Student: The target is a helix-turn-helix transcriptional regulator from Actinomycetes.

Target sequence: MPQPVKYSTDVLLDAVRVLLLDGGPAAASARAVCLATGASSGTVYHRFPTRDDLVAAAWLRAQDRFLDAYLGALSLPDTDHAVDAAATVLTWSRTHPEDATLLLRLALRDLLHRDLSAPLQRRAETNQRALHEKLTALATHTGQPLADVLLAVVDLPYTVVRRVLQTGNVPTDDDVAAVRRAATALLAPHPGVREKNPARPDPDSR

Starting minibinder: MSYKKIFKLFSKNEKFKVVKEEKKKQFEEFFKKNASDENLEKFAEKYKRALEKFEKALEDGKLSAEEVLSFLEDLVKSF

Co-folded model of the target and the binder:
């Protein structure tokens, strides 16, 4: 008896991504995936018992791919690696525009009707913890507040990519260079902070 | 009146003064259009350190006025 061609998880999740990007969370269902791929409902439900598991898996796959590149760039907690990580937000988005658009348009919690299954919840928490640990180490190493670090290497690059992709473009080399300079500026010592060794030390301090 | 605080920080910088008046007016109109005064006060408080670092980078020639304006527009739209 011939066996049907097996549908990989990536084939199913690629279809979910198309549905989400074309029609939003309401368009993504097991039935819609079956129609788009030719996979049986049994195959889809065996891998993804709920609709929420299906859409979360597609989103988390995009996040895993991004974090692999981003945390690789942020391998050491110094300013040079931080600026490289900020640039990676743009360069990765240029080479992975569908996954980047998915992550930008849809927050994971907005995709879900219910709670995630325990394995997917654990995966999401692991990703969050890994990112937080790297950013906290960067803040400690640079002596910058975590908020300044987040702005420099997360929020500002994210905002630039969102604008660029929403206008139907991809980040240019000039965009990358500008983000590198901005991240460098934001990670530099704050100009209004008085240092311990100013031009005139206070005689009452020890 | 918070857009005036943000605008004032950059409008007195010598590198920002060479930006054409038409561009400066577009920047002011963008702020007025895209944020309430209350939201701009919250923005200015949250990003006070970043605004001062951008002003320093503008003064040092590390960022252009156009780049700073673009980053601020992007950040305000996200706020």

Tutor: Every structure and effect on binding here is a computed prediction, presumably a reasonable guess, and none is a measurement.

Student: Is the binder replacement K77A predicted to be beneficial, detrimental or neutral?

Tutor: Beneficial, so this design becomes the current lead. Position 77 lies in the binder's fifth helix, where lysine and alanine alike only graze the target's R162. Removing a positive charge near an arginine may ease repulsion, and alanine suits a helix, but the contacts themselves don't explain the gain.

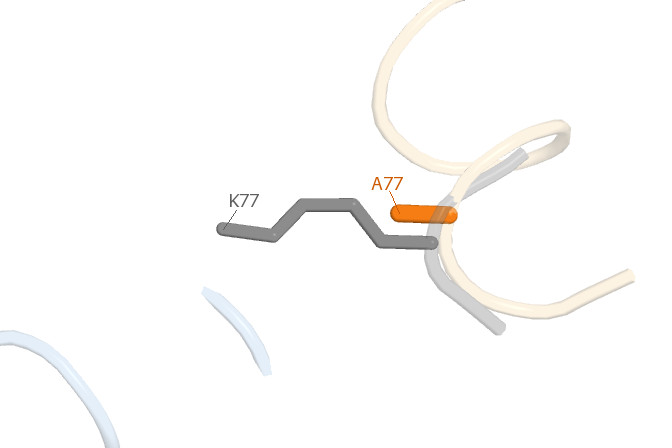
K77A has no target residue near enough to draw; close-ups show the old side chain in gray, the new in orange and target residues in blue. Dashes in these pictures mark polar contacts in a single prediction; a bond that most other predictions lack is treated as absent in the text.

Student: Where does Y47M land relative to the current lead?

Tutor: Below it in predicted binding. From the fourth helix, either side chain rests against the target's L151. Elsewhere, the binder's K53 loses its salt bridge to target D148, while binder R49 and E67 slip off target P145 and A178, respectively. A flexible methionine may brace this region less well than an aromatic ring.

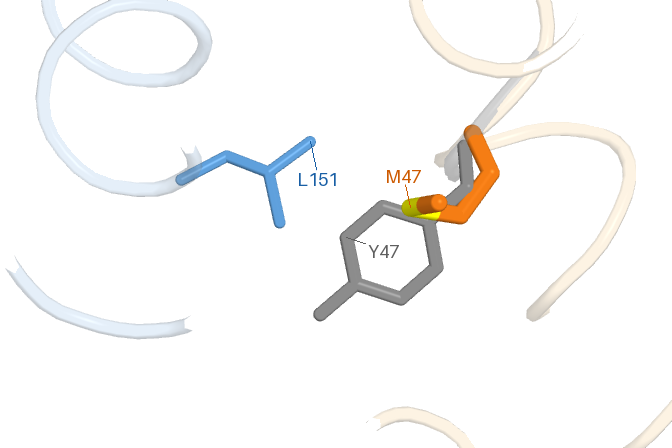
Y47M is shown with target L151.

Student: Following E52Q, how does the binder compare with the current lead?

Tutor: It is predicted to bind comparably, so E52 stays. Glutamate and glutamine at this fourth-helix position both hydrogen-bond to H190 in a target loop, which suggests that the negative charge is dispensable.

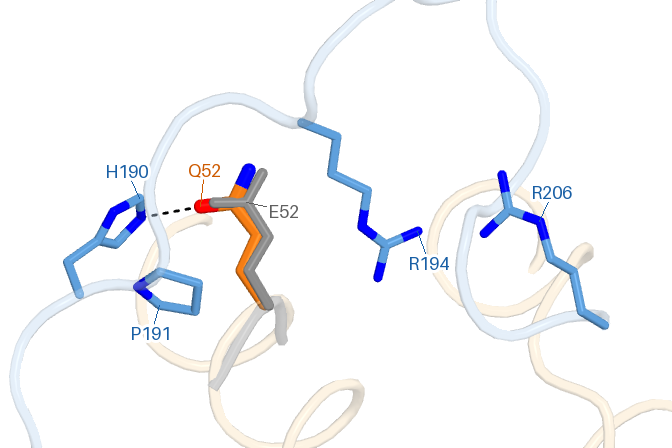
E52Q is shown with target H190, P191, R194 and R206.

Student: Which way does the predicted affinity move with K48G?

Tutor: Downward, and we keep the lysine. Neither residue has a lasting contact with the target, and the binder's F54 even gains one with target A182, so the contacts don't account for the drop. Glycine may loosen the fourth helix here.

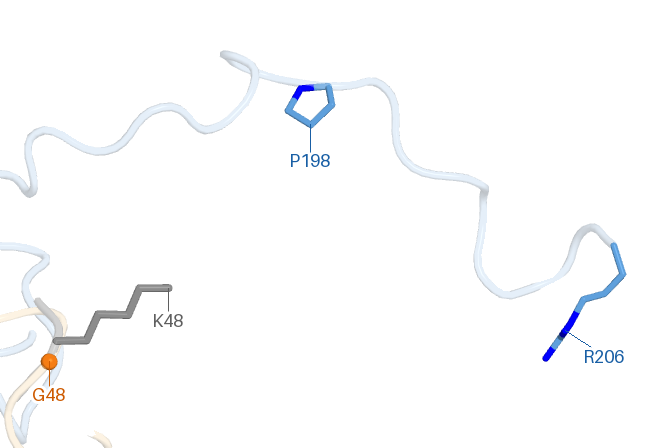
K48G is shown with target P198 and R206.

Student: Up, down or flat: what does A50G do to modelled binding?

Tutor: Up, and the current lead now carries K77A+A50G. Also in the fourth helix, position 50 only brushes target L151 and L186, before and after. The gains come around it: binder Y47 forms a hydrogen bond to target D155, binder L75 packs against that same aspartate, and binder F54 reaches target L156. Losing the methyl group may let these neighbors settle closer, outweighing glycine's usual cost in a helix.

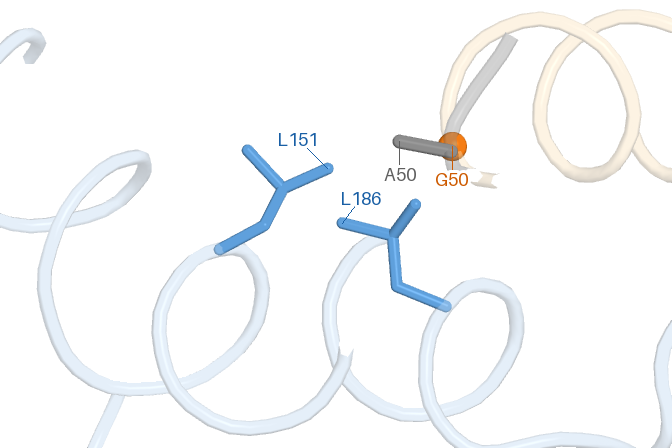
A50G is shown with target L151 and L186.

Student: Can D60E be regarded as beneficial for engaging the target?

Tutor: No, it is predicted to be inconsequential, and we leave it out. Both acids, late in the fourth helix, lack a steady target partner. The binder's K62 loses its backbone hydrogen bond to target R181, and binder E52 and E67 lose packing against target H190 and A178, apparently at little cost.

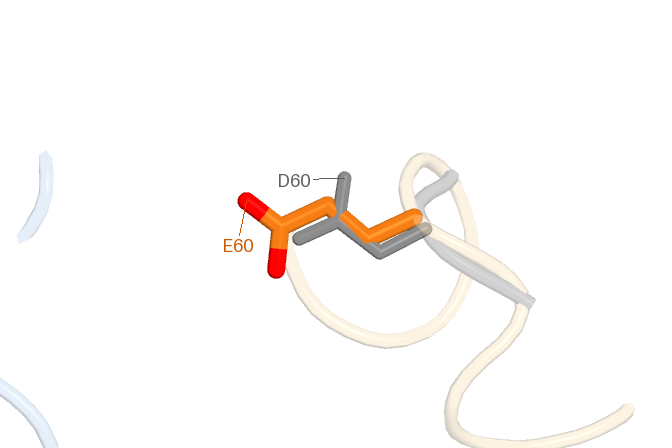
D60E is shown with no target residue close enough to draw.

Student: Which label fits F54L: beneficial, detrimental or neutral?

Tutor: Neutral in the predictions, so F54 remains. This fourth-helix phenylalanine lies against target L156 and L186, whereas leucine keeps only L186. A somewhat smaller hydrophobic side chain seems sufficient here.

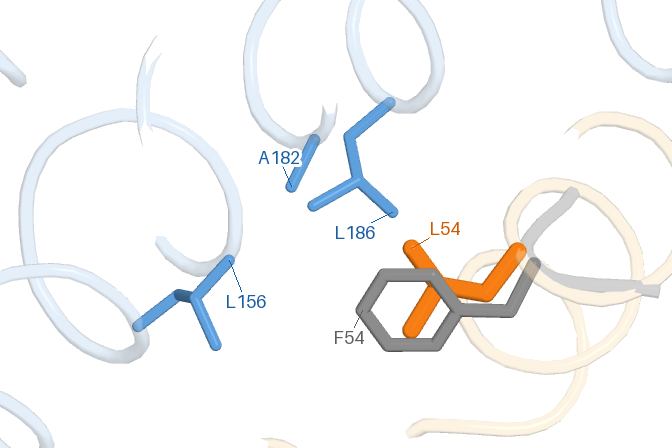
F54L is shown with target L156, A182 and L186.

Student: Where does the N39D design stand against the current lead?

Tutor: On par in predicted binding, and it isn't adopted. Neither asparagine nor aspartate at this fourth-helix position holds a target contact, so the added charge has no evident partner. Binder E52 stops packing against target H190, again without a clear penalty.

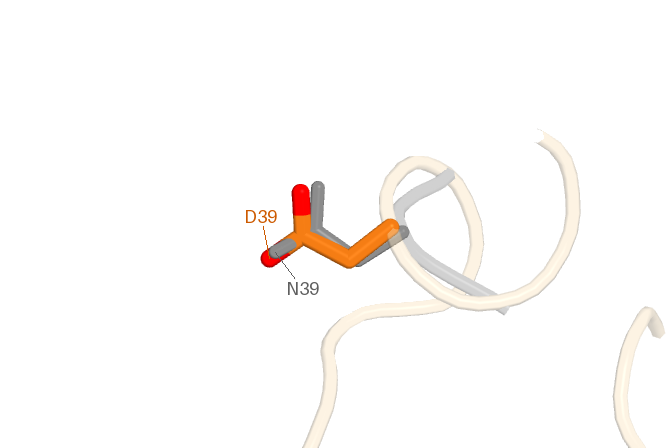
N39D is shown with no target residue in drawing range.

Student: With D74N, how well is the binder expected to bind?

Tutor: About as well as the current lead, which keeps D74. In the fifth helix, aspartate packs against target T159 and R163 and makes a salt bridge with the arginine. Asparagine retains that packing and offers a hydrogen bond instead, which seems to be enough. Binder E52, F54 and E67 also shed some packing without shifting the outcome.

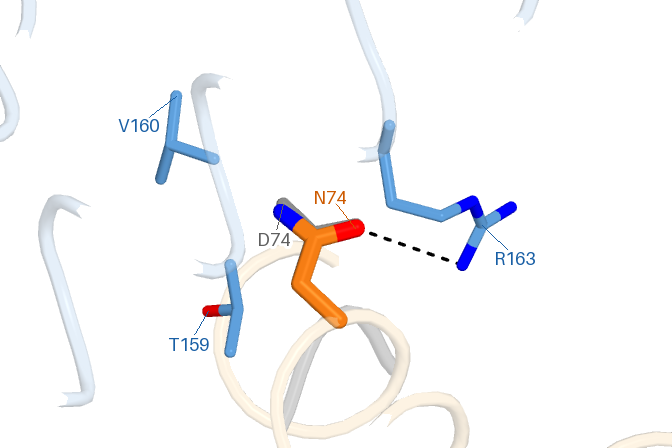
D74N is shown with target T159, V160 and R163.

Student: In which direction does S70Q move the affinity?

Tutor: Nowhere; the predicted affinity stays put, and so does S70. From the fifth helix, serine scarcely reaches target R163, while the longer glutamine lies against it. An extra contact with a flexible, charged side chain need not add much.

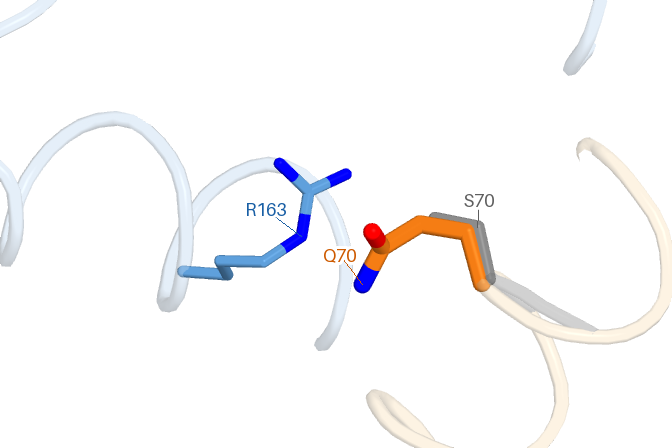
S70Q is shown with target R163.

Student: Does binding go up, go down or stay flat with E67A?

Tutor: Far down, according to the prediction, so we keep E67. This fifth-helix glutamate forms a salt bridge with target R181 and packs against A178. Alanine does neither and merely skims target L156. Binder R49 also loses packing on target D148, binder F54 leaves L156, and the backbone bond from binder K62 to R181 goes. Since D60E tolerates losing both that bond and the A178 contact, I infer that the salt bridge is what helps hold the binder in position.

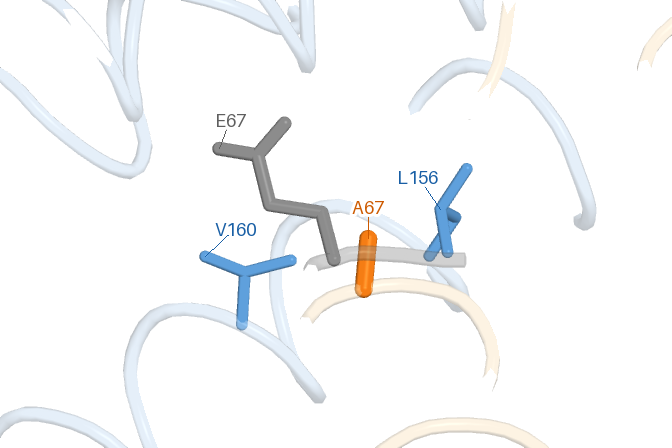
E67A is shown with target L156 and V160, with the old binder laid onto the new pose.

Student: Would you call K62Q beneficial for binding?

Tutor: No, its predicted effect is negligible, and K62 stays. This residue sits in the loop between the binder's fourth and fifth helices and bonds to target R181 through its backbone, which glutamine does equally well. Glutamine adds packing against target A185, while binder E52 loses its packing against H190.

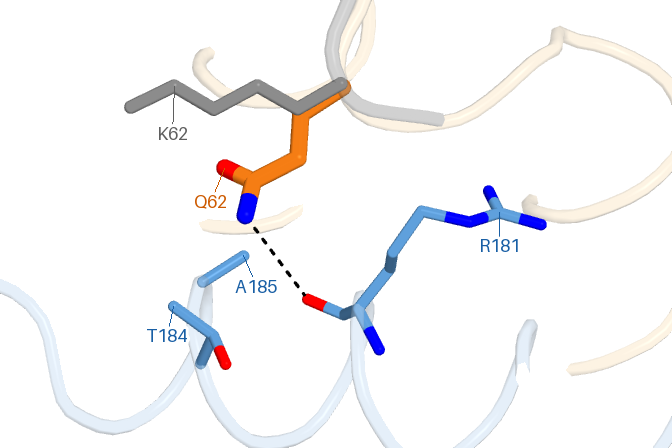
K62Q is shown with target R181, T184 and A185.

Student: How would you classify L75A?

Tutor: Detrimental in the predictions, so it is set aside. Leucine reaches from the fifth helix to target L151, D155 and L156, whereas alanine just grazes T159, probably leaving a hydrophobic patch poorly filled. Binder F54 gains target A182, but the K62 bond to R181 and the E67 packing against A178 disappear.

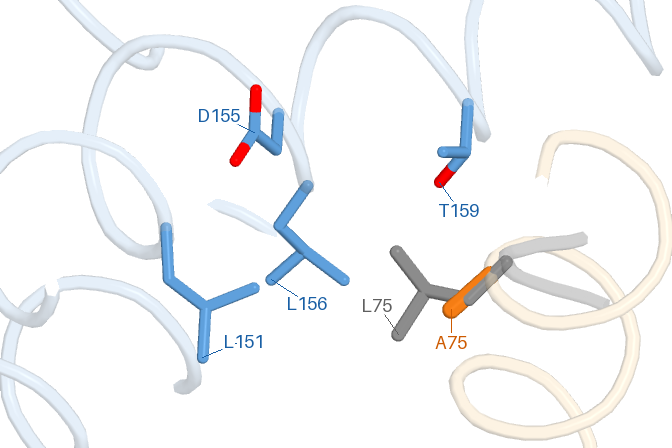
L75A is shown with target L151, D155, L156 and T159.

Student: Does L75H land above, below or level with the current lead?

Tutor: Below it in computed binding, and leucine stays. Histidine still meets target L151 and L156 but trades D155 for T159. Binder F54 moves from L156 to A182, and K62 and E67 lose the same contacts as with alanine. A flat, polar ring may be a poor match for those target leucines.

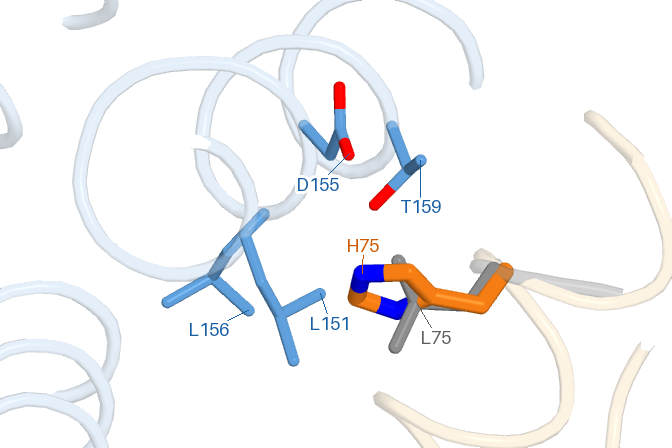
L75H is shown with target L151, D155, L156 and T159.

Student: After Y47A, how does the binder measure up to the current lead?

Tutor: It is predicted to bind much worse, so Y47 is retained. Tyrosine packs against target L151 and, in the current lead, hydrogen-bonds to D155; alanine hardly touches L151 and cannot make that bond. Binder E52, F54 and E67 lose packing too, and new contacts from binder K53, F54 and D74 don't compensate. Methionine falls short even before the D155 bond appears, so the ring itself probably matters as well as the hydroxyl.

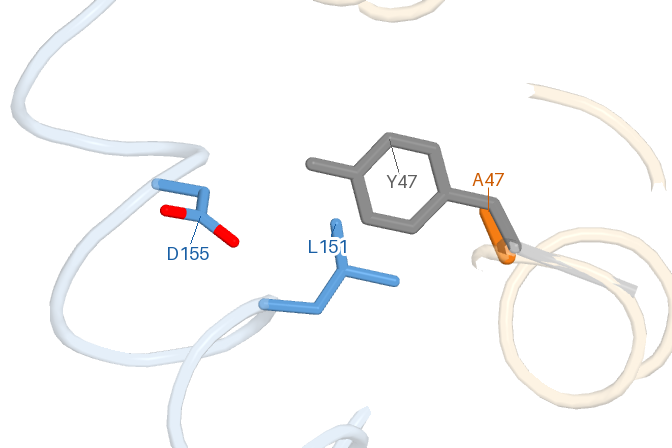
Y47A is shown with target L151 and D155.

Student: Which way does F71A take the expected affinity?

Tutor: Downward, and it isn't kept. From the fifth helix, phenylalanine covers a hydrophobic patch of target L156, V160, A178, V179 and A182. Alanine leaves only a faint touch on L156, and the lost burial probably explains the drop. Binder F54 shifts from L156 to A182, binder L63 gains target A185, and binder E67 comes away from A178.

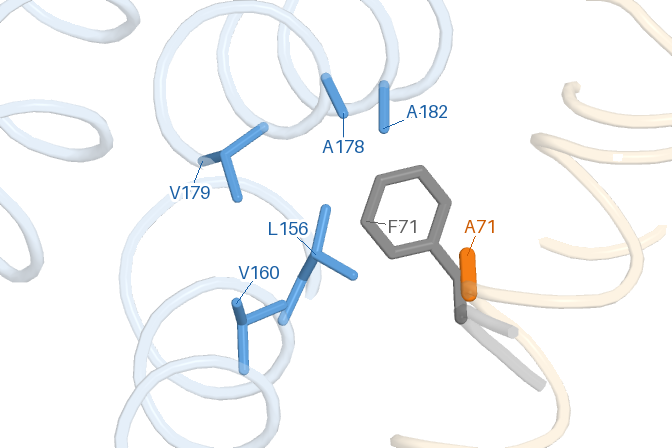
F71A is shown with target L156, V160, A178, V179 and A182.

Student: And for F71V, is it up, down or flat?

Tutor: Flat in predicted binding, so the current lead keeps F71. Valine packs against only L156 of that patch. Binder F54 again shifts to A182, the backbone of binder A77 bonds to target R162, and binder E67 and L75 lose packing against A178 and L156. The contacts don't fully explain why so much loss is tolerated. Perhaps valine supplies a minimum of hydrophobic bulk that alanine lacks.

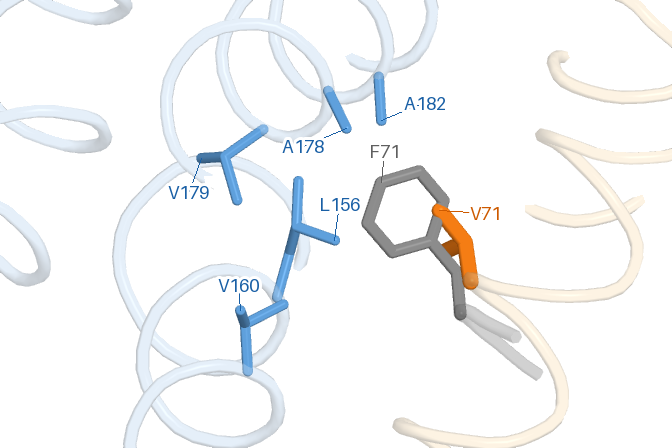
F71V is shown with target L156, V160, A178, V179 and A182.

Student: Can L75F be counted as beneficial for engaging the target?

Tutor: No, it is predicted to be detrimental, and L75 stays. Phenylalanine keeps leucine's contacts with target L151, D155 and L156 and adds T159. Yet, as with histidine, binder F54 moves from L156 to A182, K62 loses its bond to R181, and E67 leaves A178. With smaller, polar and bulkier replacements all worse, I infer that this site favors leucine's particular size and shape.

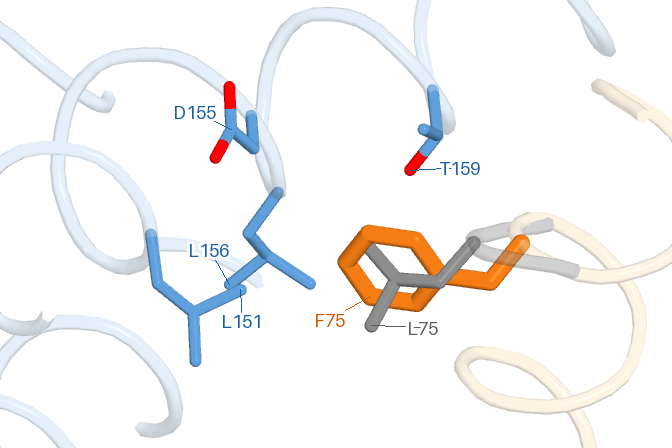
L75F is shown with target L151, D155, L156 and T159.

Student: Which design comes out best overall?

Tutor: The one carrying K77A+A50G. It is predicted to bind better than the starting binder, and its interface is modelled with confidence.

Final sequence: MSYKKIFKLFSKNEKFKVVKEEKKKQFEEFFKKNASDENLEKFAEKYKRGLEKFEKALEDGKLSAEEVLSFLEDLVASF

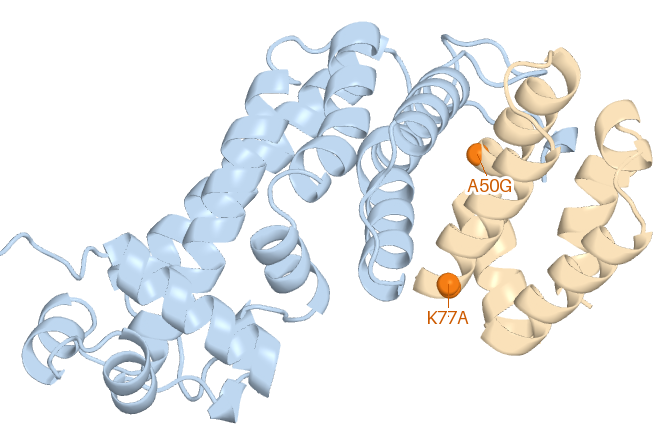
The final complex has the target in pale blue, the binder in pale orange and the K77A+A50G replacements as orange spheres.

Student: So what does this target want from a binder?

Tutor: The predictions favor a hydrophobic center with polar anchors around it, presented by the binder's fourth and fifth helices. Binder Y47, against target L151 and D155, and binder E67, paired with target R181, suffer most when cut back to alanine. Position 75 does best with leucine. Position 71 needs some hydrophobic bulk, from phenylalanine or valine, and position 54 accepts phenylalanine or leucine. Small residues are favored at 50 and 77, glycine and alanine respectively.

Binder positions 52 and 74 tolerate amides that preserve a hydrogen bond, and the replacements at 39, 60, 62 and 70 make little difference. Binder R49 and K53 pair with target D148, binder L63 lies against R181 and A182, and binder S78 bonds to R162, but no design replaces them, so their weight is unknown.

The predictions argue against alanine at 47, 67, 71 or 75, methionine at 47, glycine at 48, and histidine or phenylalanine at 75, where even added contact comes with weaker modelled binding.